A methionine sits amid the site considered here, with leucines and a proline offering greasy surface nearby and charged residues around them. It belongs to the target, an extradiol ring-cleavage dioxygenase LigAB LigA subunit domain-containing protein from Sphingomonadales.

Target sequence: MTVAPYYIHRMIQAIHRDPEACAAFASDPAPYYARYGLDQRQIALLEDASVASMTELGVHPNLQMKYLRMRTPRPAAGESALPGPLDAYLDRLLEKRNG

Starting minibinder, 84 residues: SPVFKYSKEEFVDVLKNQLEVVREYGEEGARRFARKQLLAFEEYISEDLKKYKEKILKAVPKSKKALEETIEEVIEELKRLIAQ

Folding the sequences together gives this model.
Amino acid sequence: MTVAPYYIHRMIQAIHRDPEACAAFASDPAPYYARYGLDQRQIALLEDASVASMTELGVHPNLQMKYLRMRTPRPAAGESALPGPLDAYLDRLLEKRNG
Amino acid sequence: SPVFKYSKEEFVDVLKNQLEVVREYGEEGARRFARKQLLAFEEYISEDLKKYKEKILKAVPKSKKALEETIEEVIEELKRLIAQ
């Protein structure tokens, strides 16, 4: 069944476009998961947030990255290093694409 | 089999996300992210869009400000092409 990718994609896009929603999601994601009708399996895989888990859900790579950004605390202004989880995610994506 | 390719509109969305990240992070993080994202998404970038990817990649080693300005310029150019 592919219904899950549609609503997960809609949730990510809707939150990402709205800074207040981003902040609310980062603080407490559960109301958003409920609003978009996600089941316990979908929530567990999203909360795991690995490349493998989000790929299993059928989440598109750009949206996987947007989701990770939504889950990651925003850096202090001018912070110099890319956060480890985002950097590792991109490395894993490059690794899978090369095959 | 052929891999999904971004439309101009979808590529603009990718670049807007890249710009948001570049603006939030310092010099090293912004440059690493922009470079890695463009390389990771290489297979989704159609031949007619590759010149824009290369333009942004060339800006990466210059400075964060040059990178931001180049991403903005590419986004605006793509938006003009879409509006045609």
């Amino acid at each position: 069944m592919t219904v899950a990718p549609y609503y997960i994609h809609r949730m990510i896009q809707a939150i990402h476009r709205d800074p207040e929603a981003c902040a609310a999601f980062a603080s407490d994601p559960a109301p958003y998961y409920a609003r978009y009708g996600l089941d316990q399996r979908q929530i567990a895989l999203l909360e795991d947030a690995s490349v493998a888990s989000m790929t299993e859900l059928g989440v598109h790579p750009n949206l996987q990255m947007k989701y990770l950004r939504m889950r990651t605390p925003r850096p202090a202004a001018g912070e110099s290093a890319l956060p480890g989880p985002l950097d590792a995610y991109l490395d894993r994506l490059l690794e899978k694409r090369n095959g | 089999s052929p891999v999904f390719k971004y439309s101009k509109e979808e590529f603009v969305d990718v670049l807007k996300n890249q710009l948001e990240v570049v603006r939030e992070y310092g010099e090293e993080g912004a440059r690493r992210f922009a470079r890695k994202q463009l390389l990771a998404f290489e297979e989704y970038i159609s031949e007619d869009l590759k010149k824009y990817k290369e333009k942004i990649l060339k800006a990466v080693p210059k400075s964060k400000k040059a990178l931001e300005e180049t991403i903005e310029e590419v986004i605006e150019e793509l938006k003009r092409l879409i509006a045609q």

The binder's first helix meets target Asn62, Lys66 and Arg69, while its second covers that methionine, Met65, and the target helix bearing Leu90 and Leu94. All structures and binding outcomes here are computed predictions, not measurements. Each variant is made from the best design so far, called the parent.

The first variant combines Val14Ile and Arg32His. In the parent, Val14 rests against target Asn62, and Arg32 forms a salt bridge with target Asp87. The predicted effect of the pair on binding is negative. The binder can no longer be placed with confidence. A shorter, mostly neutral histidine probably cannot keep the bridge, though either change could be responsible.

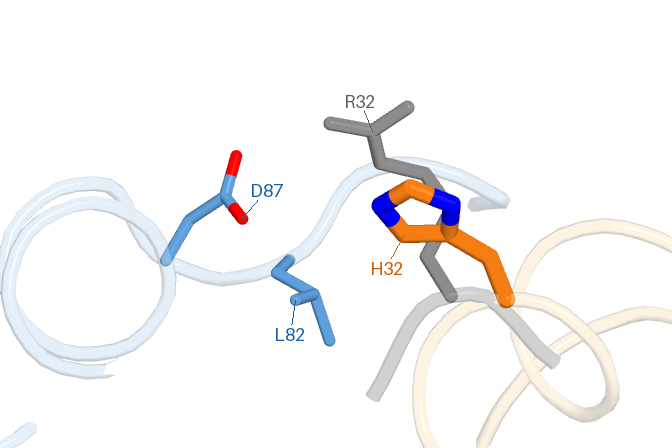
Arg32His is shown near target Leu82 and Asp87, with the old side chain gray, the new one orange and target residues blue. Each close-up shows one of several predicted models, with close polar atoms joined by dashes; the text counts only contacts that most of the models share.

Next come Phe11Gln, Gln37Phe and Phe41Leu. Phe11 has no stable target contact; on the second helix, Gln37 touches target Met65, and Phe41 touches Pro61, Asn62, Met65 and Leu93. Modelled binding under these changes is improved, and all three are kept. Phe37 lies against target Asn62, Met65 and Leu90, while Leu41 retains only Pro61. Moving the aromatic ring one helical turn may cover this largely hydrophobic patch better, although no change is tested alone.

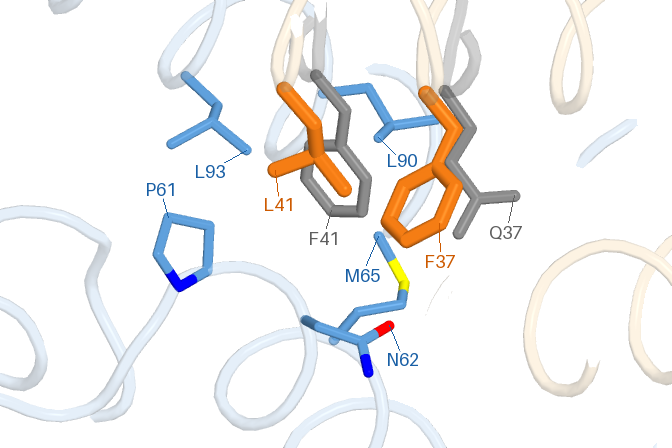
Phe41Leu and Gln37Phe are shown with target Pro61, Asn62, Met65, Leu90 and Leu93.

Tyr6His, Asp13Ser and Tyr44His follow together. Tyr6, in a loop, touches target His60 and Asn62; Asp13 hydrogen-bonds to target Asn62 and pairs with Lys66; Tyr44 leans on target Pro61. In terms of predicted binding, this is a large step backward from the parent. No reliable pose emerges, so the loss cannot be traced to any one contact.

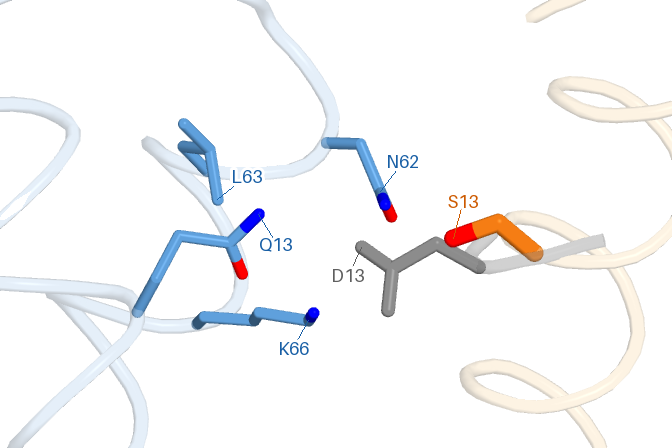
Asp13Ser is shown with target Gln13, Asn62, Leu63 and Lys66.

Lys16Glu reverses a charge on the first helix, where the lysine makes no lasting contact with the target. Incorporating it is expected to boost affinity, and it joins the parent. The glutamate finds no steady partner either, and binder Asn17 loses its hydrogen bond to target Arg69. Contacts do not explain the gain; longer-range attraction to target Lys66 and Arg69 is one possibility.

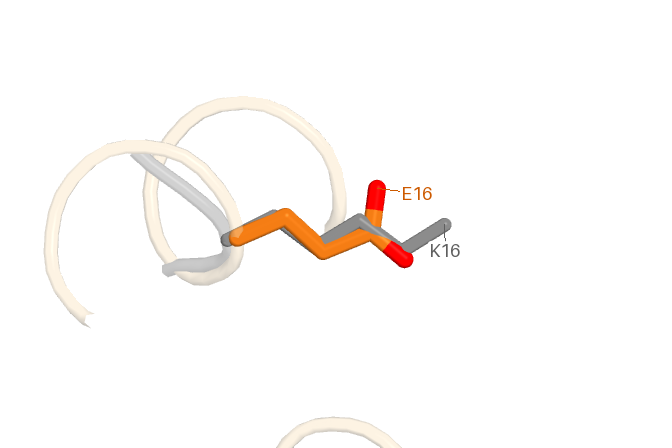
Lys16Glu is shown with no target residue close enough to draw.

Glu24Phe replaces a first-helix glutamate that forms salt bridges with target Arg69 and Arg74. Its computed effect on binding is strongly negative. The ring settles against target Arg74 and Pro75, but this packing apparently cannot make up for removing the negative charge shared by the two arginines.

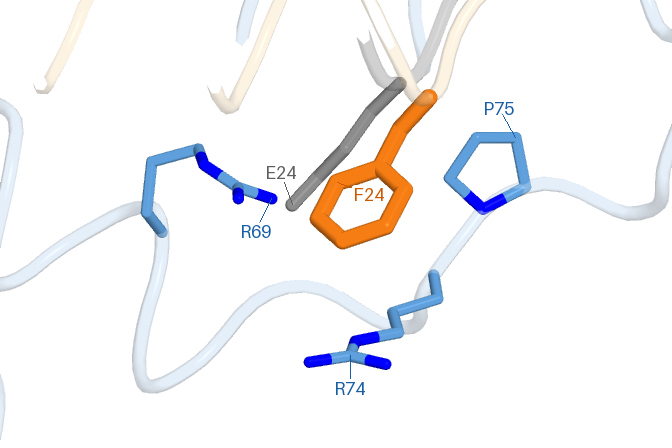
Glu24Phe is shown with target Arg69, Arg74 and Pro75.

Asp13Ser now appears alone. In this parent, the first-helix aspartate hydrogen-bonds to target Gln13 and Asn62 and makes a salt bridge with Lys66. Predicted binding under this change is severely impaired. Serine manages only a hydrogen bond to Lys66, suggesting that a short, neutral hydroxyl cannot replace a carboxylate serving several partners.

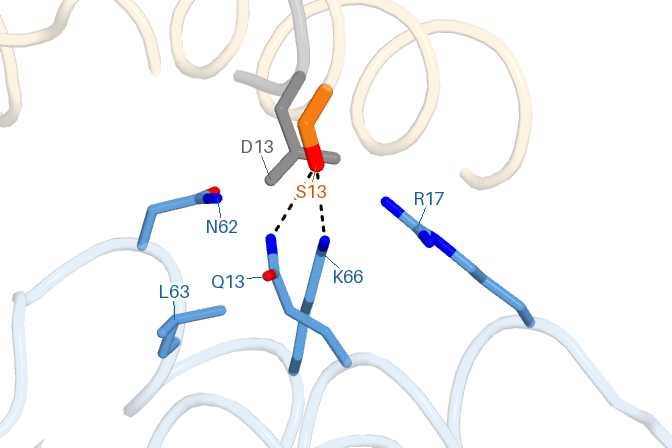
Asp13Ser is shown with target Gln13, Arg17, Asn62, Leu63 and Lys66.

Ala40Phe enlarges a second-helix residue that sits against target Leu93 and Leu94. For binding, it is modelled as a major setback. The ring reaches target Pro61 and Leu93, while binder Phe37 loses target Leu90 and binder Leu39 loses its backbone hydrogen bond to target Arg97. The extra bulk probably pushes the helices apart, even though its hydrophobic character matches the surroundings.

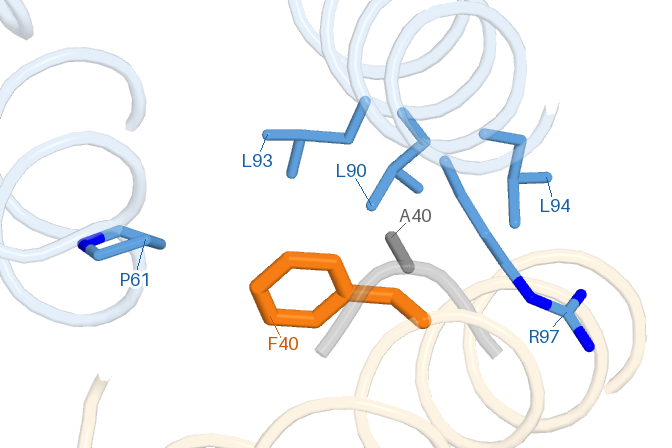
Ala40Phe is shown with target Pro61, Leu90, Leu93, Leu94 and Arg97.

Another variant pairs Val21Glu with Lys36His. Val21 touches target Arg69, while Lys36 bridges target Asp87 and Asp91 and lies along Leu90 and Leu94. Incorporating both is predicted to reduce affinity sharply. The resulting pose is too uncertain to read. Histidine presumably lacks the reach and charge for the aspartates, but the glutamate may also contribute.

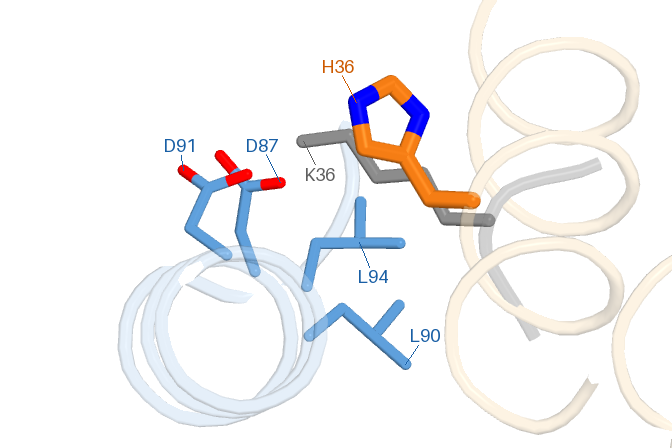
Lys36His is shown with target Asp87, Leu90, Asp91 and Leu94.

Ala40Gly comes with Leu49Phe. Ala40 contacts target Leu93 and Leu94, whereas Leu49, on the third helix, has no regular target partner. The expected effect on binding is positive, and both are carried forward. Gly40 only grazes target Leu93, Leu94 and Arg97, and Phe49 gains no contact. A minimal residue may let the helices sit together more comfortably, or Phe49 may help within the binder.

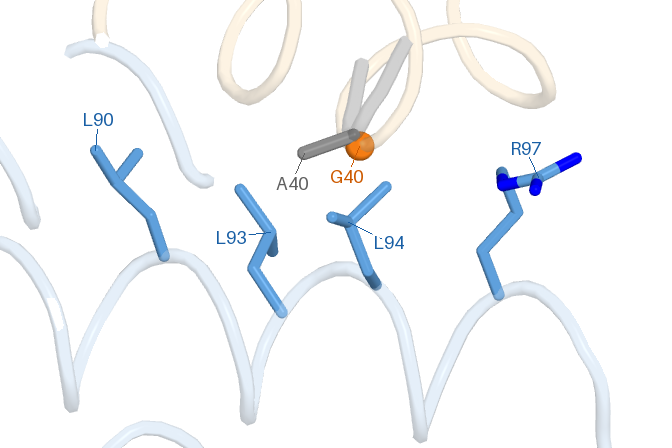
Ala40Gly is shown with target Leu90, Leu93, Leu94 and Arg97.

Glu43Pro, Lys50Leu, Ser63Gly and Val74Ala arrive as a group. Of the old residues, only Glu43, late in the second helix, consistently touches the target, at Arg97. Computed binding is improved, making this the new parent. Pro43 still rests on Arg97, and binder Glu24 gains packing against target Arg74. The other three stay out of steady contact, leaving the source of the gain unclear.

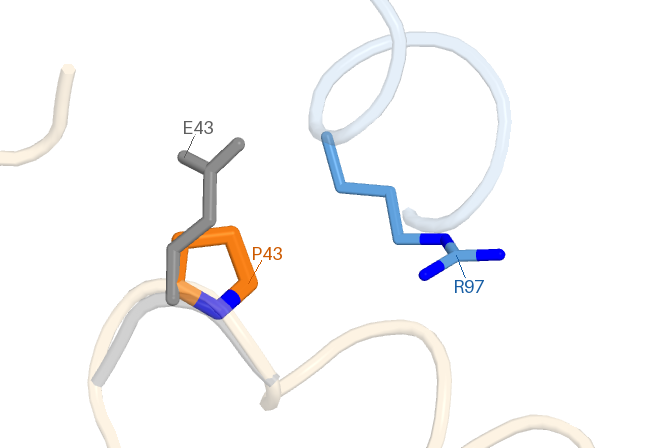
Glu43Pro is shown with target Arg97.

The next variant carries Val21Arg, Gly26Gln, Gly29Leu and Leu39Val. Val21 touches target Arg69, Gly26 skims target Glu79 and Ser80, and the backbones of Gly29 and Leu39 hydrogen-bond to target Ser80 and Arg97, respectively. In terms of predicted binding, it falls far behind the parent. Arg21 puts positive charge beside Arg69, and Leu29 trades the backbone bond for contact with target Ala81 and Leu82. Either could plausibly hurt, even though Gln26 bonds to the backbone of target Gly78 and Val39 keeps its bond while adding target Leu94.

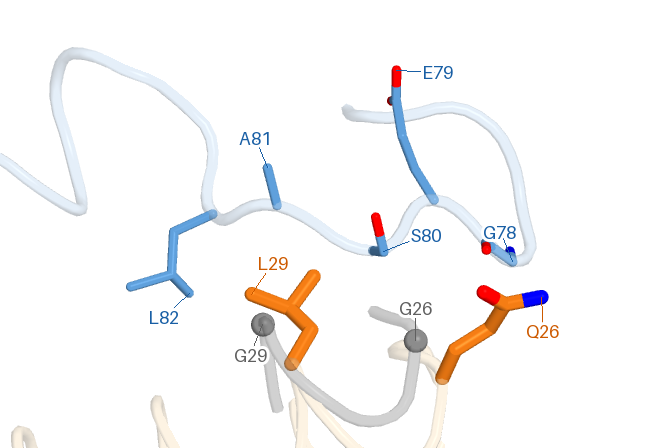
Gly29Leu and Gly26Gln are shown with target Gly78, Glu79, Ser80, Ala81 and Leu82.

Lys36Asp changes the second-helix lysine that pairs with target Asp87 and Asp91. Incorporating it is expected to reduce affinity. The aspartate still touches target Leu90 and Leu94, but the salt bridges are gone. The likely cost is offering a negative charge to an already acidic patch.

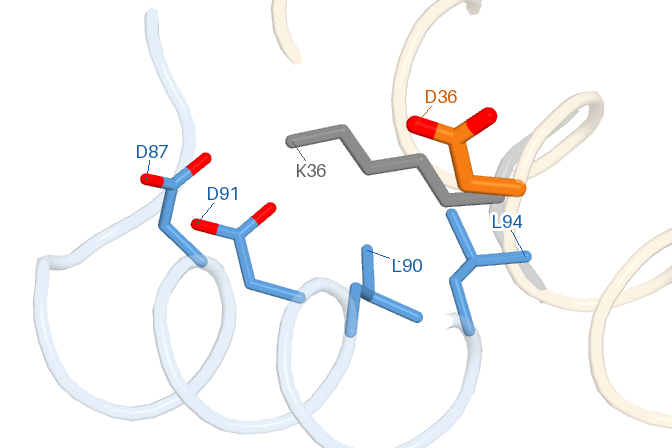
Lys36Asp is shown with target Asp87, Leu90, Asp91 and Leu94.

Gly40Ala is combined with Glu68Ile. Gly40 brushes target Leu93, Leu94 and Arg97; Glu68, on the fourth helix, has no steady partner on the target. The modelled effect on binding is negative. Ala40 regains contact with both leucines, while Ile68 makes none. This fits a preference for minimal bulk at binder position 40, though Glu68Ile could also account for it.

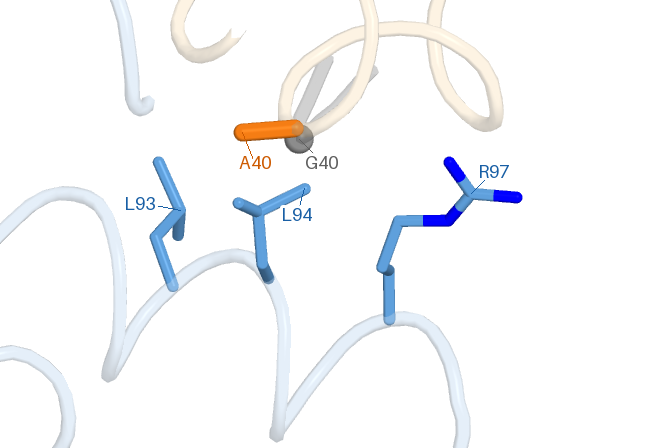
Gly40Ala is shown with target Leu93, Leu94 and Arg97.

Gln18Val, on the first helix, accompanies Gly63Ser, which restores a loop serine. Neither old residue holds a contact with the target. Predicted binding under the pair is improved, and both enter the parent. The new residues also lack steady contacts, but binder Phe37 now reaches target Pro61 and Leu93. An indirect adjustment in how the helices sit may be responsible.

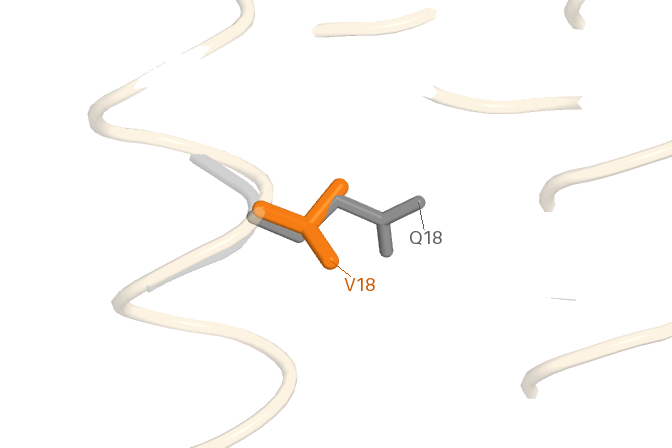
Gln18Val is shown with no target residue near enough to include.

Asp13Glu lengthens the side chain that engages target Gln13, Asn62 and Lys66. In terms of computed binding, it is a large step backward. Glutamate only skims target Gln13, Arg17 and Asn62, without the hydrogen bonds or salt bridge. Together with the serine result, this suggests that the position needs the aspartate's length as well as its charge.

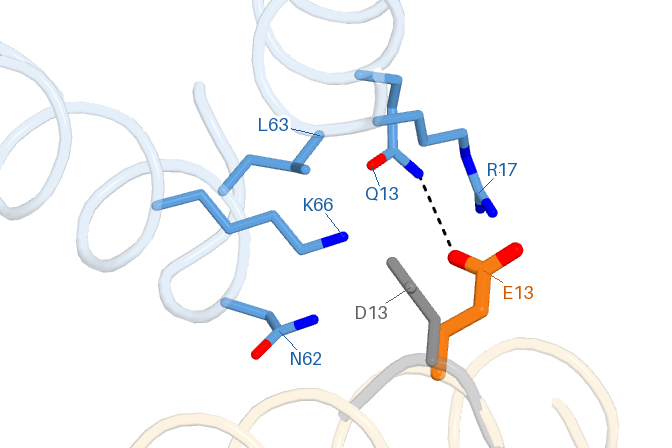
Asp13Glu is shown with target Gln13, Arg17, Asn62, Leu63 and Lys66.

Glu28Asn and Tyr44His alter opposite ends of the second helix, where Glu28 lightly touches target Ser80 and Tyr44 covers target Pro61. Incorporating them is predicted to reduce affinity. Asn28 remains marginal, His44 loses the proline, and binder Tyr6 loses its hydrogen bonds to target His60 and Asn62. Aromatic rings often stack well on proline, so the smaller, more polar histidine is the likelier cause.

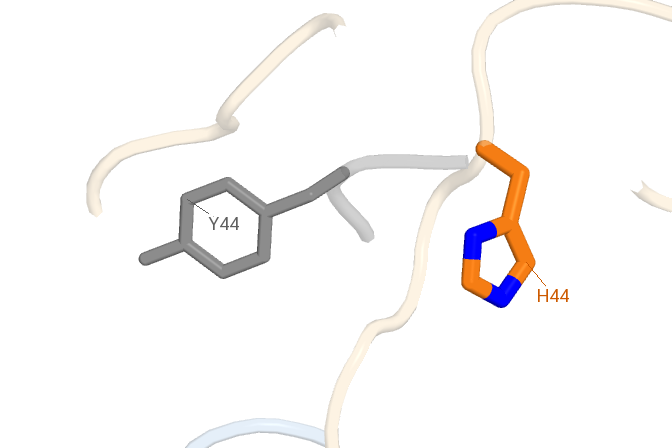
Tyr44His is shown with the old binder laid onto the new pose and no target residue close enough to draw.

Tyr6His is paired with Val21Asp. Tyr6 lies against target His60 and hydrogen-bonds to it and to the Asn62 backbone; Val21 rests on target Arg69. The expected effect on binding is strongly negative. Asp21 gains salt bridges with target Lys66 and Arg69, yet His6 keeps only its packing, and binder Asp13, Asn17 and Glu20 lose hydrogen bonds. The new bridges apparently cannot offset a disturbed polar network, whichever change disturbs it.

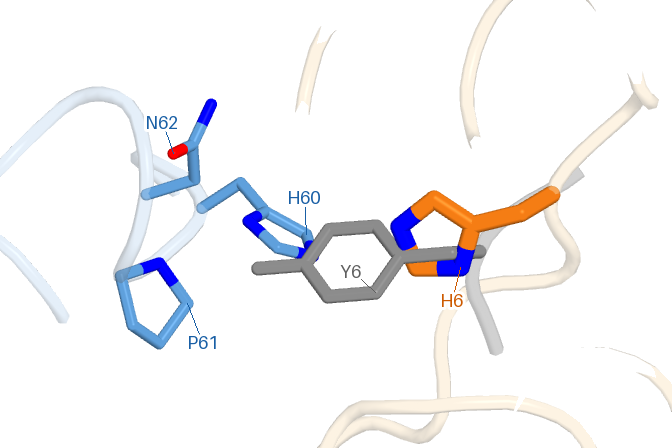
Tyr6His is shown with target His60, Pro61 and Asn62.

The best design is the variant that adds Gln18Val and Gly63Ser, and it is predicted to bind far better than the start. Altogether it carries Phe11Gln, Lys16Glu, Gln18Val, Gln37Phe, Ala40Gly, Phe41Leu, Glu43Pro, Leu49Phe, Lys50Leu and Val74Ala, and its interface is modelled with confidence.

Final sequence: SPVFKYSKEEQVDVLENVLEVVREYGEEGARRFARKFLLGLEPYISEDFLKYKEKILKAVPKSKKALEETIEEAIEELKRLIAQ

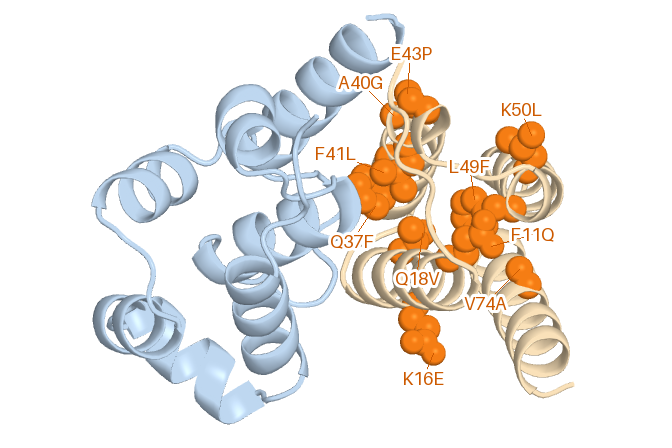
The final complex is shown with the target pale blue, the binder pale orange and side chains that differ from the start as orange spheres.

For this target, the predictions favor a first helix that meets positive charge with acids: Asp13 for target Lys66 and its polar neighbors, and Glu24 for target Arg69 and Arg74. On the second helix they favor the reverse, with Lys36 and probably Arg32 facing the acidic patch at target Asp87 and Asp91. Binder Phe33 and Phe37 cover target Met65 and the nearby leucines, Leu41 and Tyr44 cover target Pro61, and Tyr6 holds target His60.

The predictions argue most clearly against bulk at binder position 40, serine or even glutamate at 13, an aromatic ring at 24, and an acid at 36. More tentatively, because these changes never come alone, they favor keeping uncharged Val21, the tyrosines at 6 and 44, and the glycines at 26 and 29, whose backbones pair with the target loop at Glu79 and Ser80.